Nanobody changes against DNA-binding protein G5P

The site on DNA-binding protein G5P from Inoviridae sp. posed a problem of mixed chemistry. Its strands exposed aliphatic, aromatic and methionine side chains, with acidic and basic residues close by. A binder had to cover the greasy surface while leaving those charges solvated or suitably paired. All structures and binding changes here were computed from predicted interfaces, and none was measured.

Target sequence: MNLVIEFFKEDESVLIRDIPANANRGALKLYYQIAYAHTGNKFPVMFNINLEEGQPPYKAGQYSLSQESFTVGQYDRFELARRLILVPIQK

Starting nanobody (VHH): QVQLQESGGGLVQPGGSLRLSCAASGSISSNYVMGWYRQAPGKQREPVAISFSDGDTLYAEPVKGRFTISRDNAQNKVYLQMNSLKPEDTAVYYCWLRDLSTGEDSWGQGTQVTVSS

The two are predicted to dock like this:
Amino acid sequence: MNLVIEFFKEDESVLIRDIPANANRGALKLYYQIAYAHTGNKFPVMFNINLEEGQPPYKAGQYSLSQESFTVGQYDRFELARRLILVPIQK
Amino acid sequence: QVQLQESGGGLVQPGGSLRLSCAASGSISSNYVMGWYRQAPGKQREPVAISFSDGDTLYAEPVKGRFTISRDNAQNKVYLQMNSLKPEDTAVYYCWLRDLSTGEDSWGQGTQVTVSS
């Protein structure tokens, strides 16, 4: 049971979300890339994957989640980490 | 099927502004993403700005701070305000819609934006 994440050639770029400053902190930038999760349904689900500043976008292709993509959240629940780490699937 | 009609492209001087519009019609579900991609000559089509149904927006780095996407959910329209235009913004701009219920993508025919003196 492997979740496949796919990137398309036209989406090999970094997208930015600016979070405006408030009274107690300065403005923040968050970095994303458009990705598609193959969940076993008829069509893959679009989502935004978080990137670190300076991280190059993933190249087009298919990927799997690394073990670092999982964590234990609040109340000891197993869940996905905020930043997913993807590993290419050898073709 | 969804049809997308772009308007607002043209020729503009560097530093100028343009506002692109796109109207979606046809069989549109209540859950969709709209945005703009562009393709410059000899380059791969790339995302410019994406507006999600919850109001979240994402921008490509070269346009951040200069371009603003906005959305009229009642009329199924999306707009791209392009300010401080540069020659490198010259491209065909495509309206894009992804229906999140069906997973289908729809594309407009494109509108030319040319930035030159």
């Amino acid at each position: 049971m492997n979740l496949v994440i796919e990137f398309f050639k036209e989406d090999e770029s970094v997208l930015i979300r600016d979070i405006p400053a408030n009274a107690n902190r300065g403005a923040l930038k968050l970095y994303y890339q458009i990705a598609y999760a193959h969940t076993g349904n008829k069509f893959p689900v679009m989502f935004n994957i978080n990137l670190e500043e300076g991280q190059p976008p993933y190249k087009a292709g298919q990927y799997s989640l690394s073990q670092e993509s999982f964590t234990v959240g609040q109340y000891d629940r197993f869940e996905l980490a905020r930043r997913l780490i993807l590993v290419p699937i050898q073709k | 099927q969804v049809q997308l009609q772009e308007s607002g492209g043209g020729l503009v001087q560097p530093g100028g502004s343009l506002r692109l519009s796109c109207a979606a019609s046809g069989s549109i579900s209540s859950n969709y993403v709209m945005g703009w991609y562009r393709q410059a000559p000899g380059k791969q089509r790339e995302p410019v700005a994406i507006s999600f149904s919850d109001g979240d927006t994402l921008y490509a780095e070269p346009v951040k701070g200069r371009f603003t996407i906005s959305r009229d959910n009642a009329q199924n329209k999306v707009y791209l305000q392009m300010n401080s235009l540069k020659p490198e913004d010259t491209a065909v701009y495509y309206c894009w819609l992804r229906d999140l219920s069906t997973g289908e993508d729809s594309w407009g025919q494109g509108t030319q934006v040319t930035v030159s003196s």

Residues were numbered sequentially along each chain, without an antibody numbering scheme. In the starting model, binder CDR2 lay along the target strand bearing Leu15, Ile16 and Arg17. CDR3 covered target Tyr36 and Met46, and the framework met the target loop from Lys9 to Asp11. Each mutant was built on and compared with the baseline, meaning the best nanobody up to that point.

1. Mutant p.Ile50Thr/p.Phe52Leu was annotated as strongly affinity-lowering in the prediction. In CDR2, Ile50 had rested against target Ile34, and Phe52 against target Met46 and Asn48. The mutant could not be placed reliably. Smaller side chains, one of them polar, may have covered this patch less well, but the two changes were not separated.

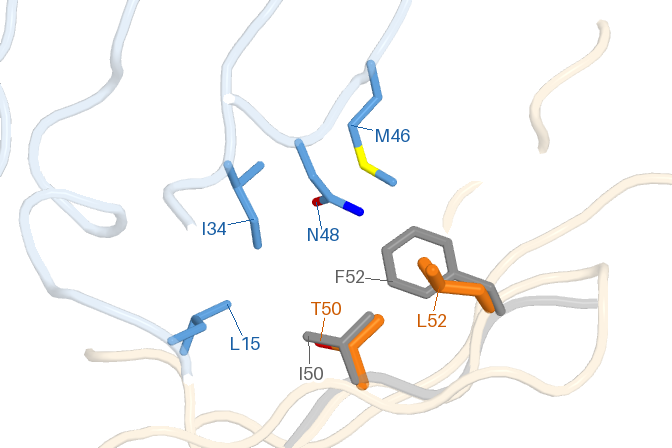
Changes p.Ile50Thr/p.Phe52Leu laid onto the baseline pose, with old side chains in gray, new ones in orange, and target Leu15, Ile34, Met46 and Asn48 in blue. Each close-up shows one of several predicted models, with close polar atoms joined by dashes; the text counts only contacts that most of the models share.

2. The likely effect of p.Arg98Ile/p.Thr102Val was weaker predicted binding. In CDR3, Arg98 had lain against target Tyr36 and Met46 and hydrogen-bonded to the backbone of target Pro44, while binder Thr102 only grazed target Phe43. An isoleucine side chain cannot donate that bond, but without a dependable pose the cause remained open.

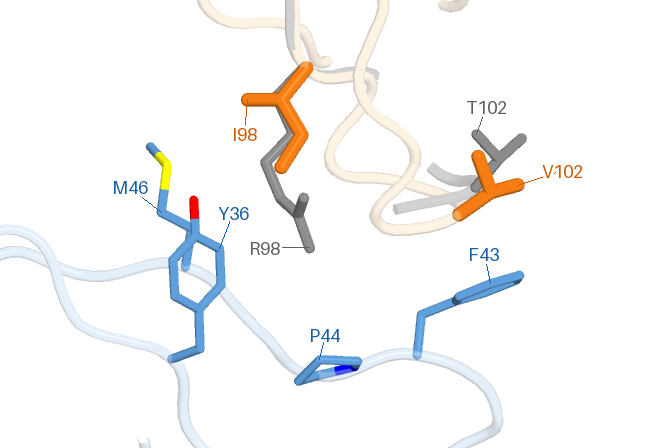
Changes p.Arg98Ile/p.Thr102Val overlaid on the baseline pose beside target Tyr36, Phe43, Pro44 and Met46.

3. Here p.Leu58Met was examined, and modelled binding was greatly diminished. Leu58 of CDR2 had nestled among target Leu15, Arg17 and Tyr32. Methionine is also hydrophobic, though longer and more flexible. No trustworthy pose emerged, and the old contacts did not explain so large a loss from so mild a change.

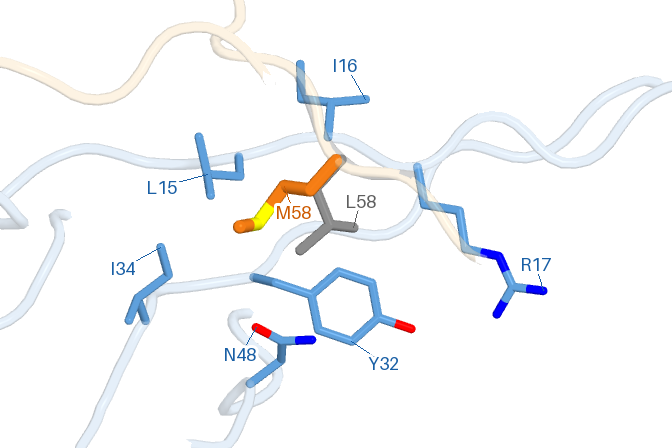
Change p.Leu58Met on the baseline pose among target Leu15, Arg17, Tyr32 and Asn48.

4. Mutant p.Leu58Tyr/p.Tyr59Glu/p.Arg98Lys was classed as sharply lowering predicted affinity. Its placement was uncertain. A tyrosine ring may have crowded the space Leu58 had filled beside target Leu15 and Tyr32, and lysine may have imperfectly copied the bond from Arg98 to target Pro44. Tyr59 of CDR2 had paired with target Ile16 through a main-chain hydrogen bond, which glutamate could in principle keep.

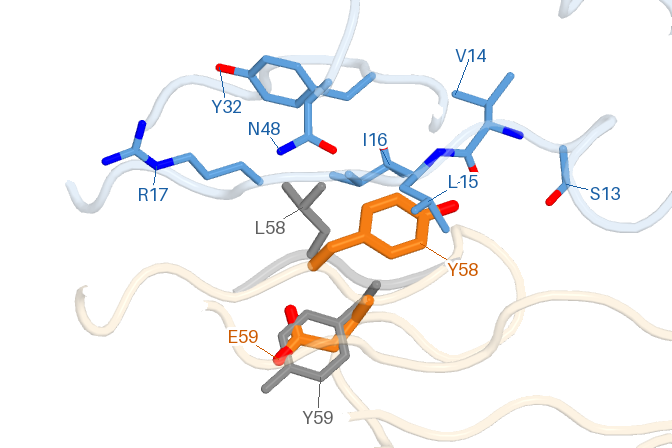
Changes p.Leu58Tyr/p.Tyr59Glu on the baseline pose near target Leu15, Ile16, Arg17 and Tyr32.

5. The expected effect of p.Thr57Ala/p.Arg98Lys was that binding got weaker. Thr57 of CDR2 had only brushed target Ile16 and Arg17, so the more involved Arg98 was the likelier source, although no reliable pose confirmed this. Keeping a positive charge at binder position 98 was not enough in this pairing.

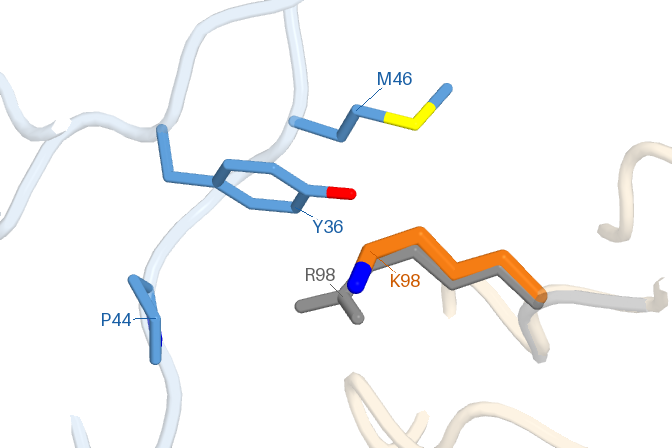
Change p.Arg98Lys superimposed on the baseline pose with target Tyr36, Pro44 and Met46.

6. When p.Asp105Arg was examined, computed binding was enhanced. Asp105 of CDR3 had made no lasting contact, whereas Arg105 reached target Phe8 and formed a salt bridge with target Glu10. Framework Tyr37 also gained packing against target Asp11. A long cationic side chain plausibly suited this acidic loop better than a short anionic one. This mutant became the baseline.

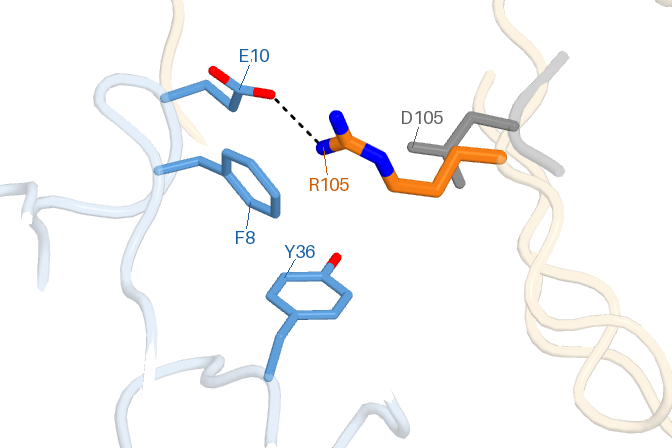
Change p.Asp105Arg with target Phe8, Glu10 and Tyr36.

7. Mutant p.Arg105Thr was annotated as lowering predicted affinity by a wide margin. No convincing pose was found. Short, neutral threonine could not replace the salt bridge to target Glu10 and probably fell short of target Phe8. As a lone change, it pointed directly to the value of Arg105.

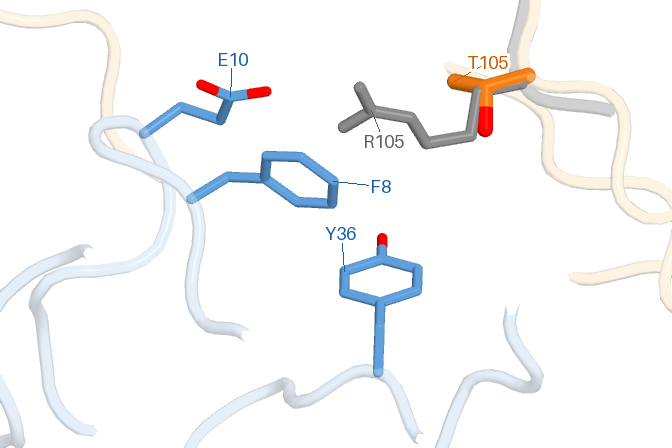
Change p.Arg105Thr on the baseline pose beside target Phe8, Glu10 and Tyr36.

8. The likely effect of p.Gly103Ser/p.Arg105Pro was much weaker modelled binding. Gly103 of CDR3 had skimmed target Phe43, and Arg105 had held target Phe8 and Glu10. The new contacts were uncertain. Beyond removing the charge, adding a proline and replacing a glycine both restrict the backbone, which may have reshaped the loop.

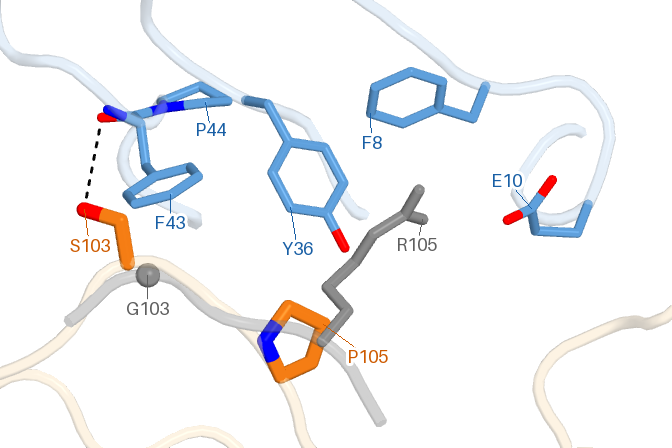
Changes p.Gly103Ser/p.Arg105Pro with target Phe8, Glu10, Tyr36 and Phe43.

9. Here p.Tyr59Thr/p.Gly103Ala/p.Arg105Glu was examined, and predicted binding fell steeply. The complex had no dependable arrangement. Glu105 would have faced target Glu10 with a like charge, a plausible penalty. The changes to Tyr59, beside target Ile16, and Gly103, beside target Phe43, could also have contributed.

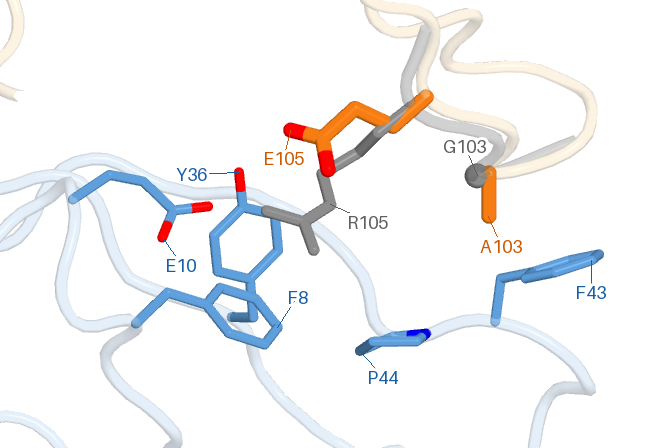
Changes p.Gly103Ala/p.Arg105Glu overlaid on the baseline pose near target Phe8, Glu10 and Phe43.

10. Mutant p.Arg98Ser/p.Thr102Ile was computed to be strongly affinity-lowering. It could not be positioned with confidence. Serine was probably too short to cover target Met46 as Arg98 had done. Any benefit from a greasier residue at binder position 102, on the fringe of target Phe43, did not show.

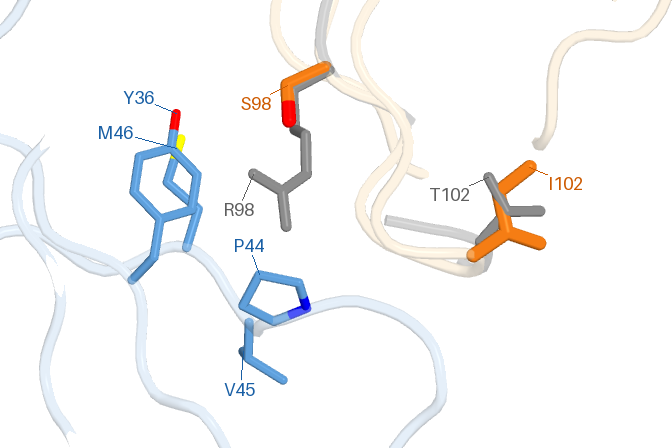
Changes p.Arg98Ser/p.Thr102Ile on the baseline pose with target Tyr36, Pro44, Val45 and Met46.

11. The expected effect of p.Thr57Ser/p.Arg98Phe/p.Arg105Tyr was that binding got far weaker. Alongside a small change at the edge of the CDR2 contact, both CDR3 arginines became aromatic. Tyr105 could not form a salt bridge with target Glu10, and a rigid Phe98 may have fitted poorly between target Tyr36 and Met46. No firm pose was available to check either idea.

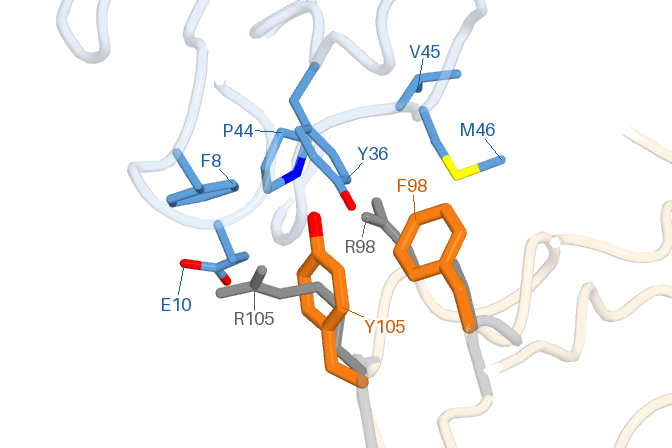
Changes p.Arg98Phe/p.Arg105Tyr laid onto the baseline pose near target Phe8, Glu10, Tyr36 and Met46.

12. When p.Arg98Gly was examined, modelled binding was severely diminished. Glycine removed the whole side chain that had met target Tyr36, Pro44 and Met46, and the pose was unresolved. This isolated change suggested that the position needed some bulk, either to cover the target or to steady CDR3.

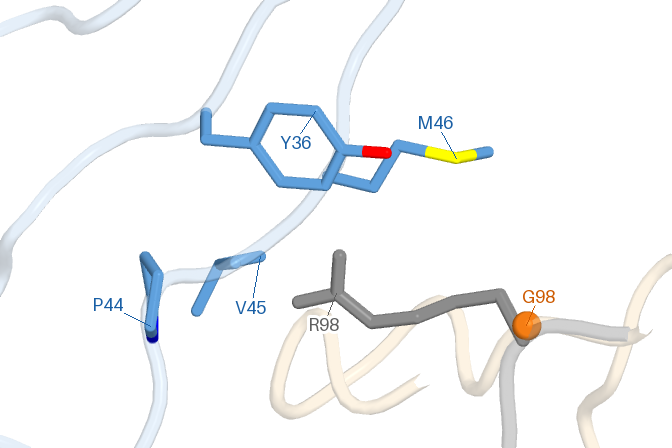
Change p.Arg98Gly on the baseline pose beside target Tyr36, Pro44, Val45 and Met46.

13. Mutant p.Thr57Leu/p.Arg105Gly was annotated as greatly lowering predicted affinity. No credible placement emerged. Losing the reach of Arg105 to target Phe8 and Glu10 was the simplest reading, consistent with mutant 7. The effect of a larger residue at binder position 57, near target Ile16 and Arg17, could not be separated out.

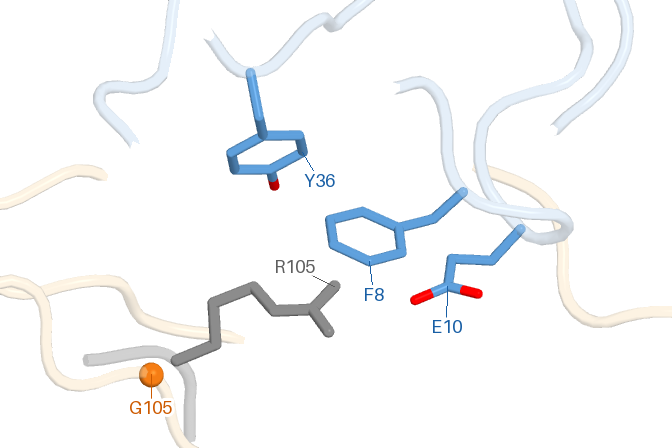
Change p.Arg105Gly superimposed on the baseline pose with target Phe8, Glu10 and Tyr36.

14. The likely effect of p.Leu58Met/p.Gly103Asn was stronger predicted binding. Met58 kept the contacts with target Leu15 and Tyr32 and exchanged target Arg17 for Ile16. Asn103 settled against target Phe43 and Val45, where glycine had scarcely reached the former. Because p.Leu58Met alone had fared badly in mutant 3, either Asn103 supplied the gain or methionine behaved differently with Asn103 or Arg105 present. Both changes entered the baseline.

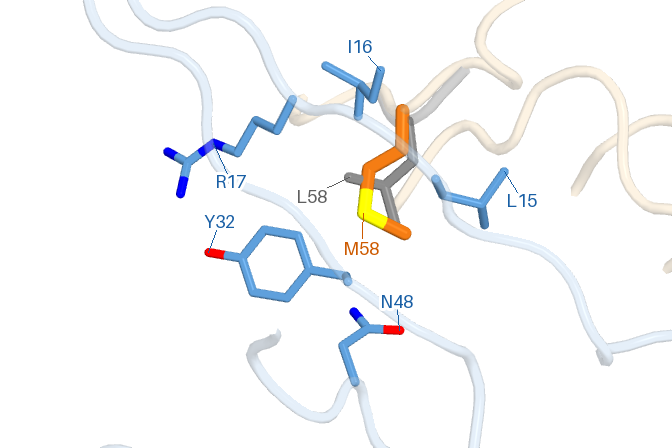
Change p.Leu58Met with target Leu15, Ile16, Arg17, Tyr32 and Asn48.

15. Here p.Thr57Asp/p.Asn103Phe/p.Glu104Phe was examined, and computed binding was greatly diminished. Asp57 stayed as marginal as threonine had been. In CDR3, Phe103 kept target Phe43 and traded target Val45 for Tyr36 and Pro44, while Phe104 lost the contact Glu104 had made with target Phe43. Elsewhere, binder Arg105 left target Phe8, and binder Met58 and Lys64 left target Ile16, with the lysine now leaning on target Asp18. Two adjacent rings may have shifted the loop at the expense of other contacts.

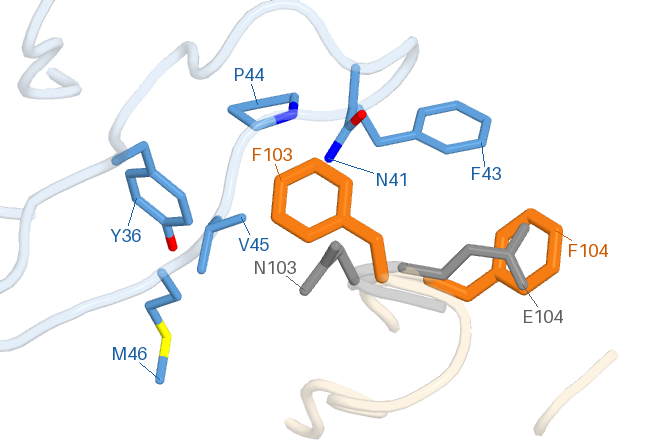
Changes p.Asn103Phe/p.Glu104Phe with target Tyr36, Phe43, Pro44 and Val45.

16. Mutant p.Phe52Leu/p.Tyr59Arg/p.Arg98Leu was annotated as affinity-enhancing in the prediction. Arg59 kept the main-chain bond to target Ile16, added packing against it and formed a salt bridge with target Asp18, despite nearing the like charge of target Lys29. Leu98 retained target Met46 but gave up target Tyr36 and Pro44, so arginine was not indispensable there. Leu52 only grazed target Asn48, on which Phe52 had rested. Binder Val33, Asp56 and Met58 also lost packing against target Met46, Arg17 and Ile16, respectively. The new contacts of Arg59 may have outweighed these losses, though no mutant isolated it. All three changes were kept.

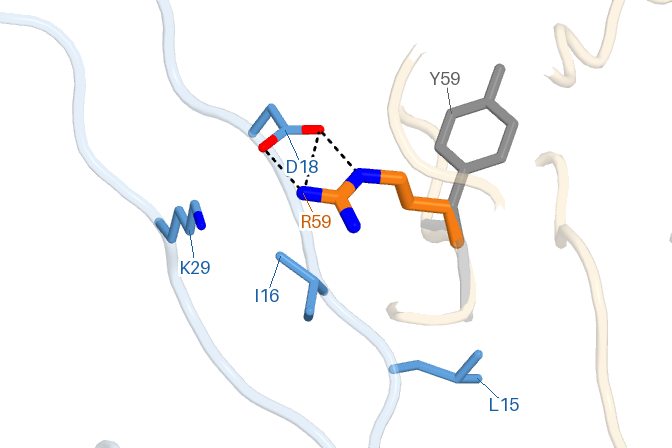
Change p.Tyr59Arg with target Leu15, Ile16, Asp18 and Lys29.

The best design overall was mutant 16, which carried p.Phe52Leu/p.Leu58Met/p.Tyr59Arg/p.Arg98Leu/p.Gly103Asn/p.Asp105Arg. Its predicted binding was far better than that of the starting nanobody, and its interface was modelled with confidence.

Final sequence: QVQLQESGGGLVQPGGSLRLSCAASGSISSNYVMGWYRQAPGKQREPVAISLSDGDTMRAEPVKGRFTISRDNAQNKVYLQMNSLKPEDTAVYYCWLLDLSTNERSWGQGTQVTVSS

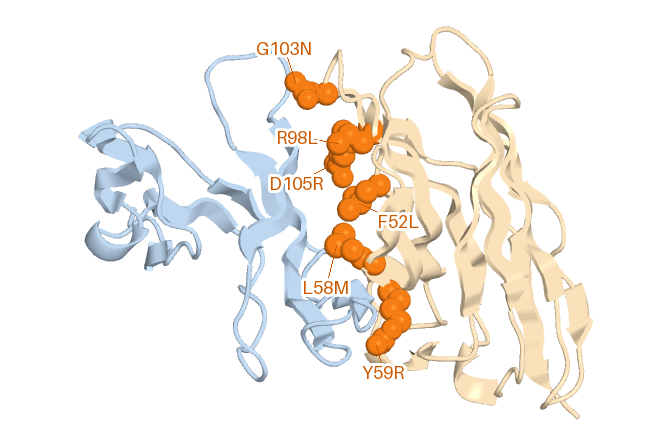
The whole final complex, with the target in pale blue, the binder in pale orange and the side chains that differ from the start as orange spheres.

For this target, the predictions favored a hydrophobic center flanked by complementary charges. In the center, binder Pro47 and Met58 covered target Leu15, binder Ile50 met target Ile34, and binder Trp96 and Leu98 covered target Met46. Around it, binder Arg105, Arg59 and Asp56 paired with target Glu10, Asp18 and Arg17, respectively. Binder Asn103 and Glu104 lay against target Phe43, and framework Tyr37, Gln44, Arg45 and Trp107 held the target loop from Lys9 to Asp11.

The clearest preference was for a long, positive side chain at binder position 105, where single changes supported arginine. Arg59 and the modestly sized Asn103 were favored only in combination with other changes. Position 98 appeared to need a side chain that could fit against target Met46, as arginine and leucine did, while the results with Leu52 and Met58 depended on the changes accompanying them. The predictions argued against giving up Arg105 or stripping position 98 of its bulk. Less certainly, since these changes were never isolated, they also disfavored a polar residue at 50, a bulky ring at 58, and paired aromatics at 103 and 104.